The target was a helix-turn-helix transcriptional regulator from Bacillota.

Target sequence: MHIRSHLSDPELGRTSIAEEIHMNLDYLSHIFSTKTGASLSSYIMDEHMAAAKRLLATTGFSPQKICDQIGIANVSYFYRQFKKSSGVTPQQYREKHFHG

Starting minibinder sequence: SEDDELRAIFDRSLELLREHPELLTPEQIENIAMIQLIVLILLPDEEEKRVRKRQAIAALRRVAPDNPRVKEIIYHIQ

A model of the two together, with the target as the first chain:
């Protein structure tokens, strides 16, 4: 009886791929934190807020369209994080910075 | 080296998208996109990154064109 026949099972291949992806994310998150001094989630949040600020300053897009454009699914969460990051609402930010 | 490890992880991520897309769940494709983004942030050489960004974006769009989370990650890769 040879172990090879068990490892050729497609379900085992899917399990191996799932474990590989998980391990690589853990490894990369550790390296990221060590090199940048920030968590990956903080980096992504900062990028979301920077992108939102650019769109608010240059377009008339609604918050919903901004979220669609940059891939944020939850508009209520966007509002909270934007105010936390910038100190103002998206509308207030646009009033101050729009150059159109 | 660490950079060589990053490159190997990135190359494997492309292989999974190109050669084995039927074995991947939507969540796994999203996680692969995140892996690619992290590697692209960490690699130092800008010309190498430019080439790899194009490869990642093309593969992700081919496999998951309508996935909102993947679209978000592509935005950050660019």
């Amino acid at each position: 009886m040879h172990i090879r026949s068990h490892l050729s099972d497609p379900e085992l291949g899917r399990t191996s791929i799932a474990e590989e992806i998980h391990m690589n994310l853990d490894y990369l998150s550790h390296i990221f934190s060590t090199k940048t001094g920030a968590s990956l989630s903080s980096y992504i949040m900062d990028e979301h807020m920077a992108a939102a600020k650019r769109l608010l300053a240059t377009t008339g897009f609604s918050p919903q369209k901004i979220c669609d454009q940059i891939g944020i699914a939850n508009v209520s969460y966007f509002y909270r994080q934007f105010k936390k990051s910038s100190g103002v609402t998206p509308q207030q930010y646009r009033e101050k910075h729009f150059h159109g | 080296s660490e950079d060589d490890e990053l490159r190997a992880i990135f190359d494997r991520s492309l292989e999974l998208l190109r050669e084995h897309p039927e074995l991947l769940t939507p969540e796994q494709i999203e996680n692969i996109a995140m892996i690619q983004l992290i590697v692209l942030i960490l690699l130092p050489d800008e010309e190498e990154k430019r080439v790899r960004k194009r490869q990642a974006i093309a593969a992700l769009r081919r496999v998951a064109p309508d996935n909102p989370r993947v679209k978000e990650i592509i935005y950050h890769i660019q």

All structures and binding effects described here were model predictions, and experiments might show otherwise.

## Mutant 1

The binder received p.Arg12Lys + p.Glu22Gly + p.His76Glu. Arg12, in helix 1, had formed a salt bridge with target Glu20, loop residue Glu22 had grazed target Arg14, and His76, in helix 4, had hydrogen-bonded to target His48. Introducing these edits gave no appreciable shift in predicted binding, and the starting design remained the parent sequence.

Lys12 rested against Glu20 without the salt bridge, Gly22 still grazed Arg14, and Glu76 lay near the like-charged target Glu47. New salt bridges from binder Asp3 and Glu15 to target Lys35 and Arg4, respectively, may have offset the losses.

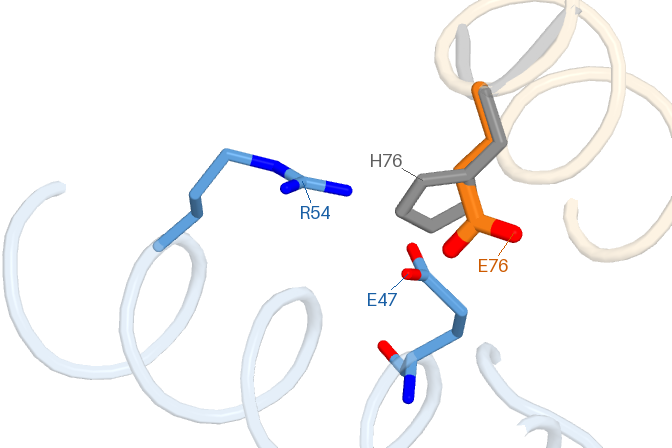
The p.His76Glu site near target Glu47 and Arg54, with the old binder laid onto the new pose, the old side chain gray, the new one orange and target residues blue. These views use one predicted model apiece and draw its polar contacts as dashes; some don't hold up in repeat predictions, and the text doesn't count them.

## Mutant 2

In p.Glu5Arg + p.Tyr75Arg, the original Glu5 of helix 1 had hydrogen-bonded to target Tyr27, and Tyr75 of helix 4 had packed against target Ala51 and Ile70. The pair could be thought of as neutral for predicted binding and was not retained.

Arg5 lay against Tyr27, whereas Arg75 only brushed target Gln69 and Gly71. Neither original interaction appeared indispensable, although opposing effects could have cancelled.

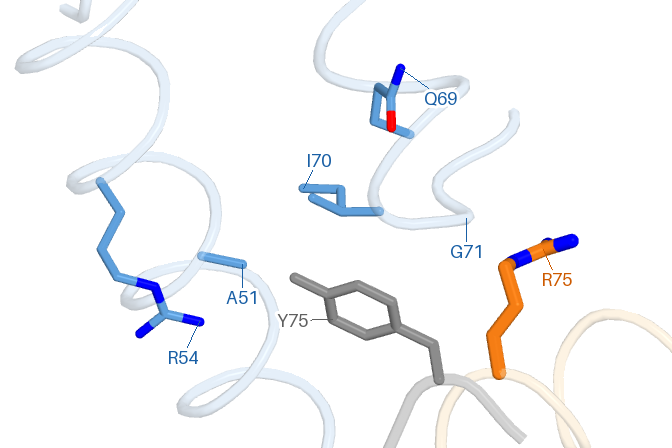
The p.Tyr75Arg site with target Ala51, Arg54, Gln69, Ile70 and Gly71.

## Mutant 3

The edits were p.Glu2His + p.Leu42Arg. Glu2, in helix 1, had touched target Ile31 and paired with target Lys35, while Leu42, in helix 2, had packed against target Ile31, Phe32 and Lys35. Against the target, the combination was predicted to be strongly unfavorable and was discarded.

His2 made only glancing contact with target Tyr27 and Lys35. Arg42 left Ile31 and Phe32 and placed its positive charge beside Lys35. Lost hydrophobic packing and the exchange of attraction for repulsion probably both contributed.

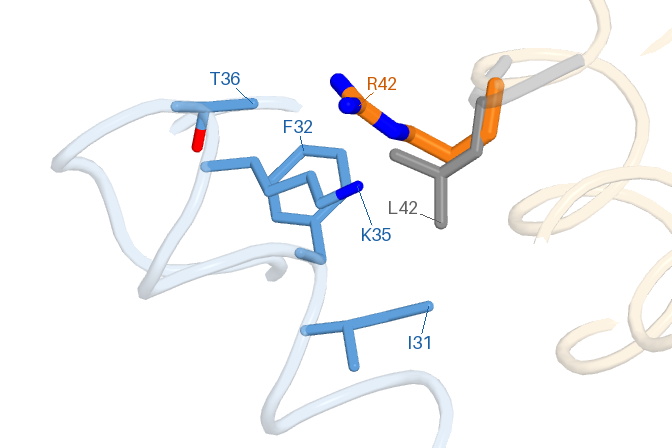
The p.Leu42Arg site with target Ile31, Phe32, Lys35 and Thr36.

## Mutant 4

The mutant p.Leu42Met + p.Glu72Gln altered the same leucine, along with Glu72 of helix 4, which had hydrogen-bonded to target His48 and touched target Gly71. Introducing the pair left modelled binding about the same, and the parent sequence stood.

Met42 preserved the packing on target Ile31 and Phe32 and made a backbone hydrogen bond with target Lys35. Gln72 hydrogen-bonded to the backbone of target Asp68. Methionine, being nonpolar and close to leucine in size, seemed an adequate substitute on this hydrophobic patch.

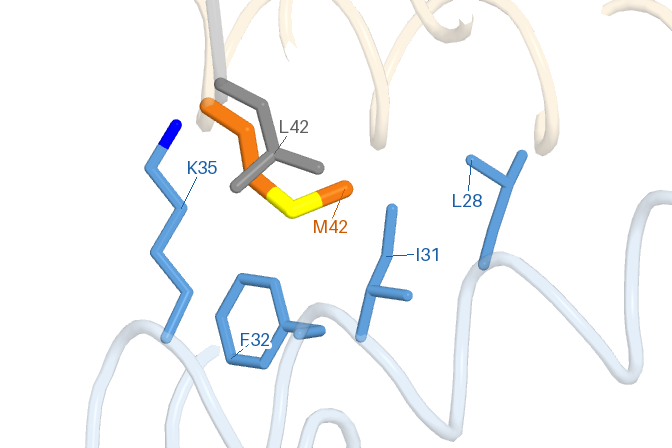
The p.Leu42Met site with target Leu28, Ile31, Phe32 and Lys35.

## Mutant 5

In p.Glu5Arg + p.Leu37Lys, the hydrogen-bond partner of target Tyr27 was again replaced, together with Leu37 of helix 2, which had scarcely reached target Ile44. The pair amounted to an upgrade in predicted binding and became the parent sequence.

Arg5 packed against Tyr27, and Lys37 formed a salt bridge with target Glu47. Helix 4 also changed partners: binder Pro68 and Arg69 engaged target Gln69 and Asp68, respectively, and binder Glu72 traded target His48 for Arg54. Giving an underused position a complementary charge was a plausible source of the gain, but neither edit was tested alone.

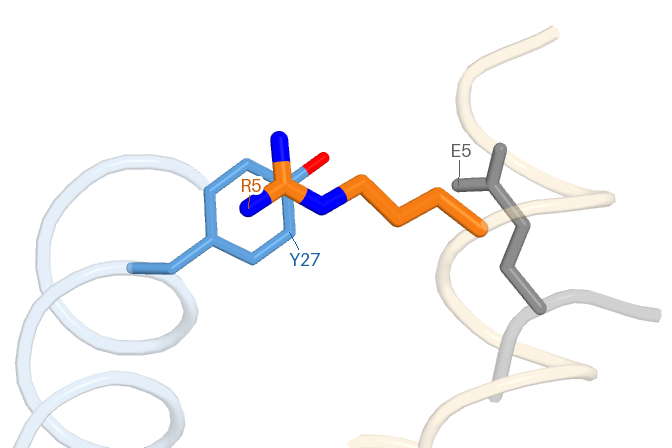
The p.Glu5Arg site with target Tyr27.

## Mutant 6

The next edits were p.Ile38Ala + p.Tyr75Trp. In the new parent sequence, Ile38 of helix 2 had packed against target Leu28 and Leu40, and Tyr75 against target Arg54. The predicted effect on binding to the target was highly unfavorable, and the mutant was dropped.

Ala38 still touched both leucines, and Trp75 contacted target Ala51, Gln69 and Ile70, while binder Ile9, Asn31 and Pro68 lost contacts. Alanine may have underfilled the hydrophobic center, or the bulky tryptophan may have disturbed the fit.

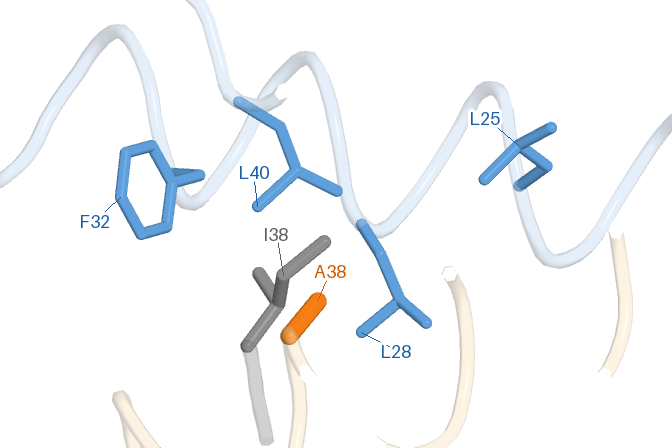
The p.Ile38Ala site with target Leu25, Leu28, Phe32 and Leu40.

## Mutant 7

The pair p.Ile35Asn + p.Ile38Phe changed adjacent turns of helix 2. Ile35 had covered target Ile21, Leu25 and Leu28, beside the contacts of Ile38 with target Leu28 and Leu40. Introducing both brought a decline in predicted binding, and neither was kept.

Asn35 retained only Leu28. Phe38 left Leu28 and lay against target Leu40, Tyr43 and Ile44, and binder Asn31 and Ile41 also lost packing. A polar side chain next to a large ring probably matched this nonpolar surface less well than the isoleucines had.

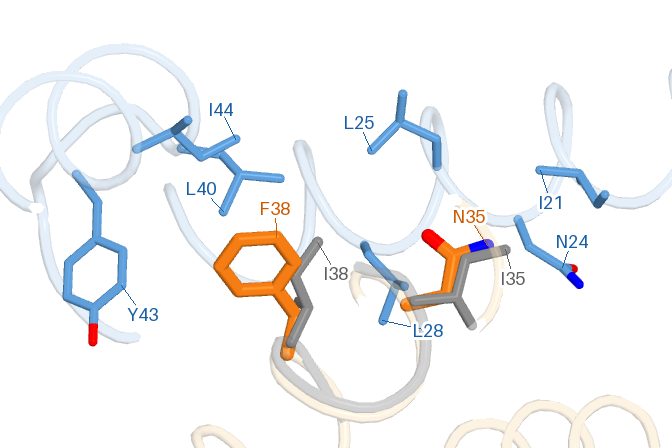
The p.Ile35Asn + p.Ile38Phe sites with target Ile21, Leu25, Leu28, Leu40, Tyr43 and Ile44.

## Mutant 8

In p.Ile35Thr + p.Lys37Phe + p.Leu42Lys, all edits fell in helix 2. Ile35 had contacted target Ile21, Leu25 and Leu28, Lys37 had paired with target Glu47, and Leu42 had covered target Ile31, Phe32 and Lys35. The set represented a severe downgrade in computed binding and was rejected.

The binder shifted on the target. Thr35 kept only Leu28, Phe37 exchanged the salt bridge for packing on target Tyr43 and Ile44, and Lys42 made only marginal contacts. As in mutant 3, a positive charge at position 42 appeared ill suited to the patch beside target Lys35, though the other edits may have shared the cost.

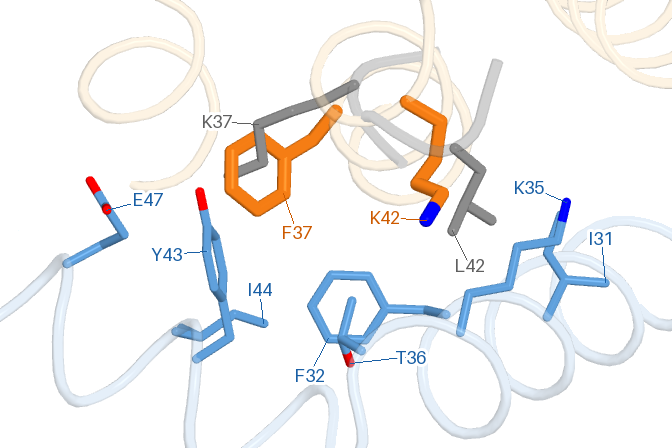
The p.Lys37Phe + p.Leu42Lys sites with target Ile31, Phe32, Lys35, Tyr43, Ile44 and Glu47.

## Mutant 9

Helix 4 received p.Pro68Ser + p.Glu72Arg. Pro68 had rested on target Gln69, and Glu72 had formed a salt bridge with target Arg54. The predicted result against the target was unfavorable, so the parent sequence was unchanged.

Ser68 had no stable partner. Arg72 hydrogen-bonded to the backbone of target Asp68 and Gln69, but the salt bridge was gone, and binder Arg69 and Tyr75 lost contacts. The charge reversal may have unsettled this helix's position near Arg54.

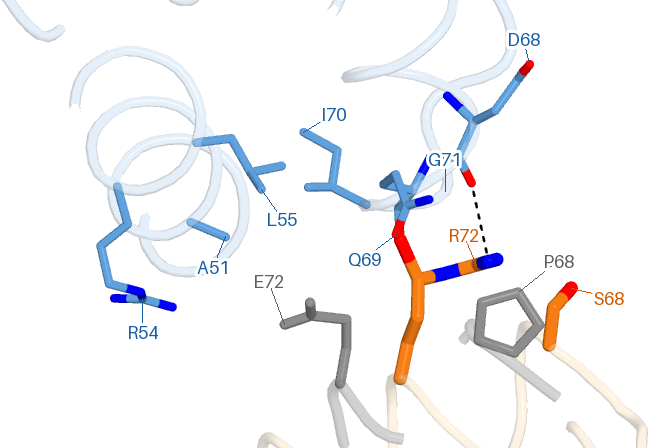
The p.Pro68Ser + p.Glu72Arg sites with target Arg54, Asp68, Gln69 and Ile70.

## Mutant 10

Helix 1 received p.Ile9Leu + p.Arg12Ile. Ile9 had packed against target Asn24, Tyr27 and Leu28, and Arg12 had paired with target Glu20. Introducing these edits reduced predicted binding, and they were not carried forward.

Leu9 lost Tyr27, and Ile12 touched target Ile3 instead of Glu20. Because mutant 1 had tolerated loss of the salt bridge, the cost more likely came from lacking a long, positive side chain beside Glu20, from the altered packing at position 9, or from both.

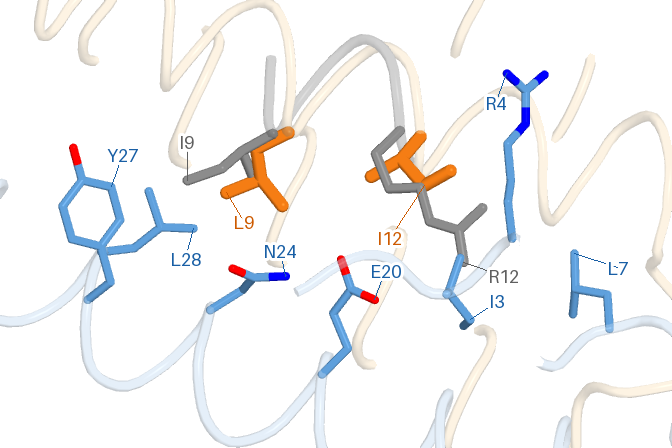
The p.Ile9Leu + p.Arg12Ile sites with target Ile3, Glu20, Asn24, Tyr27 and Leu28.

## Mutant 11

In p.Ile9Lys + p.His20Glu, the isoleucine contacting target Asn24, Tyr27 and Leu28 was replaced along with loop residue His20, which had no consistent target contact. The pair was essentially neutral for modelled binding and was not adopted.

Lys9 packed against Asn24 and Tyr27 and hydrogen-bonded to Asn24, while binder Glu20 stayed clear of the target. This partly polar site apparently accepted lysine, whose aliphatic stem could pack while its amine found a partner.

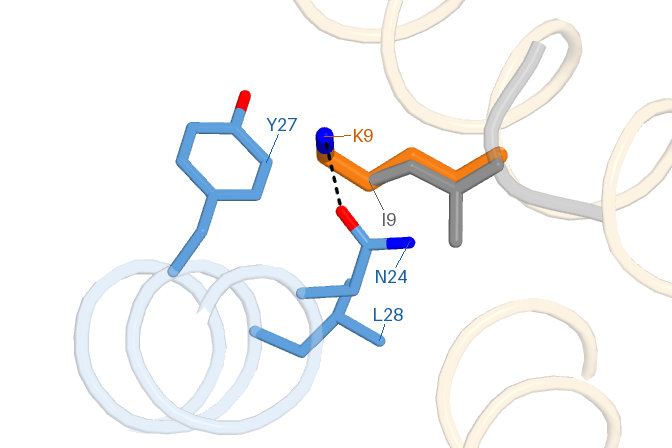
The p.Ile9Lys site with target Asn24, Tyr27 and Leu28.

## Mutant 12

The edits were p.Leu23Lys + p.Ile41Val + p.Tyr75Glu. Loop residue Leu23 had packed against target Arg14 and Ile17, Ile41 of helix 2 against target Phe32 and Tyr43, and Tyr75 against target Arg54. For binding to the target, the prediction was unfavorable, and the mutant was set aside.

Lys23 disengaged, the shorter Val41 hardly reached the aromatic rings, and Glu75 only skimmed Arg54 despite its opposite charge. Packing thinned at every edited site, which probably explained the decline without singling out one edit.

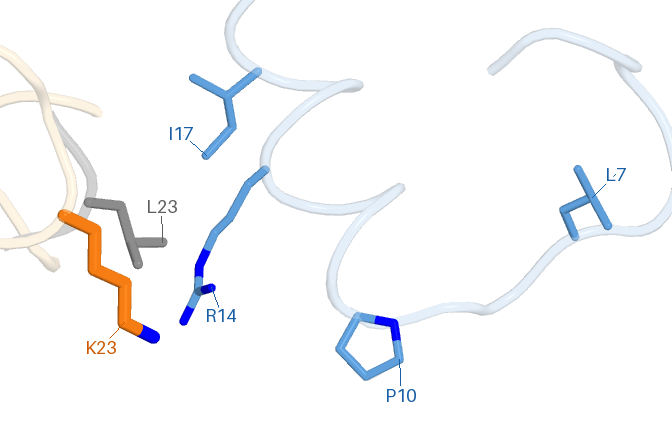
The p.Leu23Lys site with target Leu7, Pro10, Arg14 and Ile17.

## Mutant 13

In p.Asn31Lys + p.Ile35Ser + p.His76Ala, Asn31 of helix 2 had touched target Ile21 and Leu25, Ile35 had covered those residues and target Leu28, and His76 had rested on target Glu47. Introducing the set produced little change in predicted binding, and the parent sequence stood.

Lys31 maintained contact with Ile21 and Leu25, whereas Ser35 and Ala76 nearly lost touch with the target. The contacts did not explain this tolerance. Lys31 may have compensated, but the result cautioned against blaming position 35 alone in mutants 7 and 8.

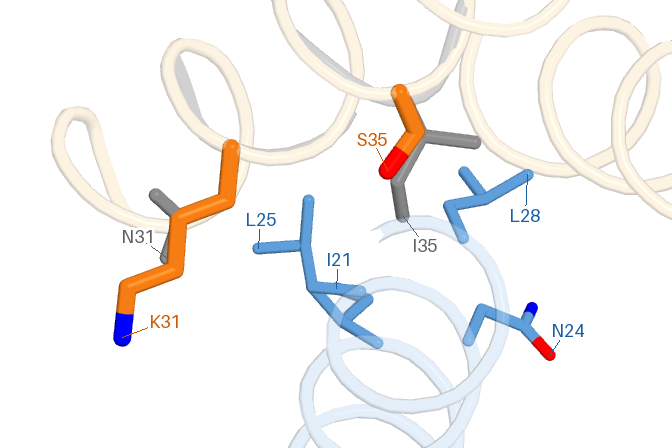
The p.Asn31Lys + p.Ile35Ser sites with target Ile21, Asn24, Leu25 and Leu28.

## Mutant 14

The binder received p.Asn31Lys + p.Met34Gln + p.Tyr75Arg. Asn31 had contacted target Ile21 and Leu25, Met34 of helix 2 had packed against target Ile44, and Tyr75 against target Arg54. Together the edits counted as an upgrade in predicted binding, and this mutant became the parent sequence.

Lys31 kept the same partners, Gln34 only grazed Ile44, and Arg75 lay against Arg54 despite their like charges. These contacts offered no clear reason for the gain. The longer stem of lysine might have covered the nonpolar surface better, but no edit was isolated.

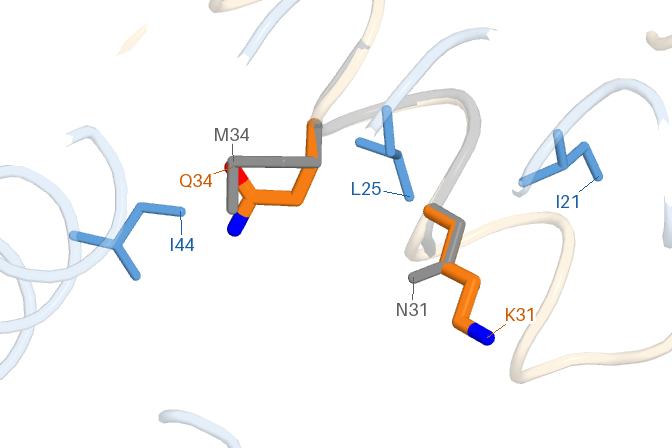
The p.Asn31Lys + p.Met34Gln sites with target Ile21, Leu25 and Ile44.

## Mutant 15

In p.Leu23Trp + p.Pro68Tyr, Leu23 had packed against target Pro10, Arg14 and Ile17, and Pro68 against target Gln69. Binding of this mutant to the target was predicted to be less favorable, and it was not retained.

Trp23 kept Pro10 and Ile17 and made a backbone hydrogen bond with Arg14, while Tyr68 added contact with target Leu55. The contacts did not account for the decline, although the large rings may have fitted poorly at these edges.

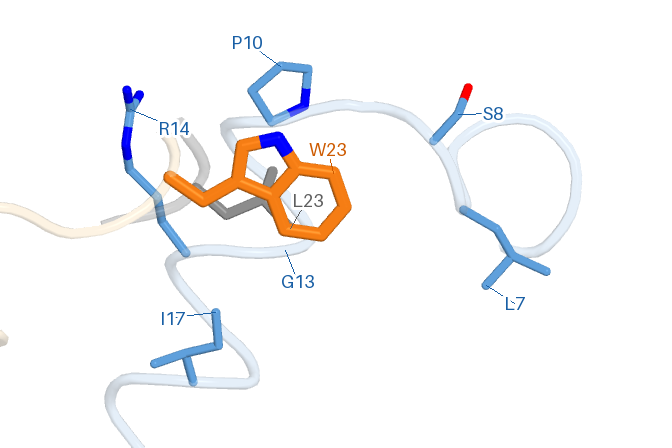
The p.Leu23Trp site with target Leu7, Pro10, Arg14 and Ile17.

## Mutant 16

The edits were p.Glu15Trp + p.Pro68Ser + p.His76Arg. Glu15 of helix 1 had no stable target contact, Pro68 had touched target Gln69, and His76 target Glu47. Introducing them left computed binding roughly level, and the parent sequence was kept.

Trp15 remained unengaged, Ser68 hydrogen-bonded to Gln69, and Arg76 to the backbone of Glu47. The tolerance of serine here suggested that p.Glu72Arg had been the costlier edit in mutant 9, although the backgrounds differed.

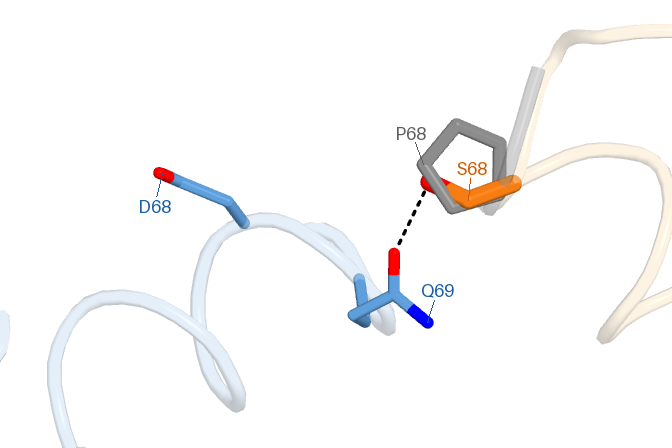
The p.Pro68Ser site with target Asp68 and Gln69.

## Final design and target preferences

The best design was mutant 14, carrying p.Glu5Arg + p.Asn31Lys + p.Met34Gln + p.Leu37Lys + p.Tyr75Arg. Its predicted binding was far better than that of the starting design, and its interface was modelled with confidence.

Final sequence: SEDDRLRAIFDRSLELLREHPELLTPEQIEKIAQIQKIVLILLPDEEEKRVRKRQAIAALRRVAPDNPRVKEIIRHIQ

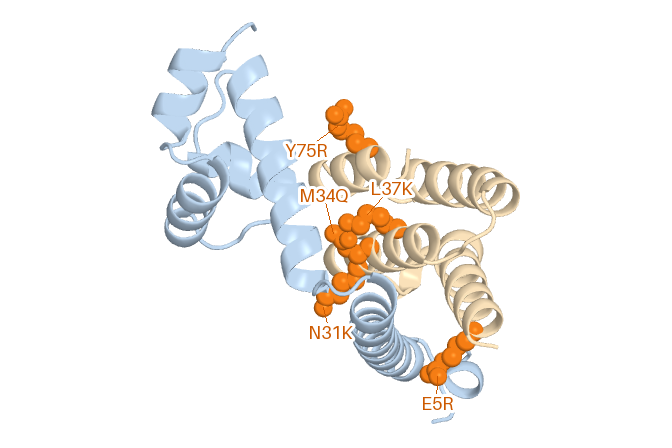
The final complex, with the target pale blue, the binder pale orange and side chains that differ from the start shown as orange spheres.

The predictions favored medium-sized hydrophobic side chains on binder helix 2, facing target Ile21, Leu25, Leu28, Ile31, Phe32, Leu40 and Tyr43. This meant isoleucine at binder positions 38 and 41, and leucine or methionine at 42. Binder Ile35 belonged to this face, although serine was tolerated there in one combination. In the loop, binder Leu23 was preferred against target Pro10, Arg14 and Ile17.

Around this center, the favored designs had complementary charges: binder Lys37 with target Glu47, binder Glu72 with target Arg54, binder Arg12 with target Glu20, and binder Glu2 and Asp3 with target Lys35. Binder positions 5, 9, 31, 75 and 76 accepted long, basic side chains.

The predictions argued most strongly against a positive charge at binder position 42, and more tentatively against alanine or phenylalanine at 38, arginine at 72, isoleucine at 12, and lysine or tryptophan at 23. Because every mutant combined edits, these preferences remained inferences.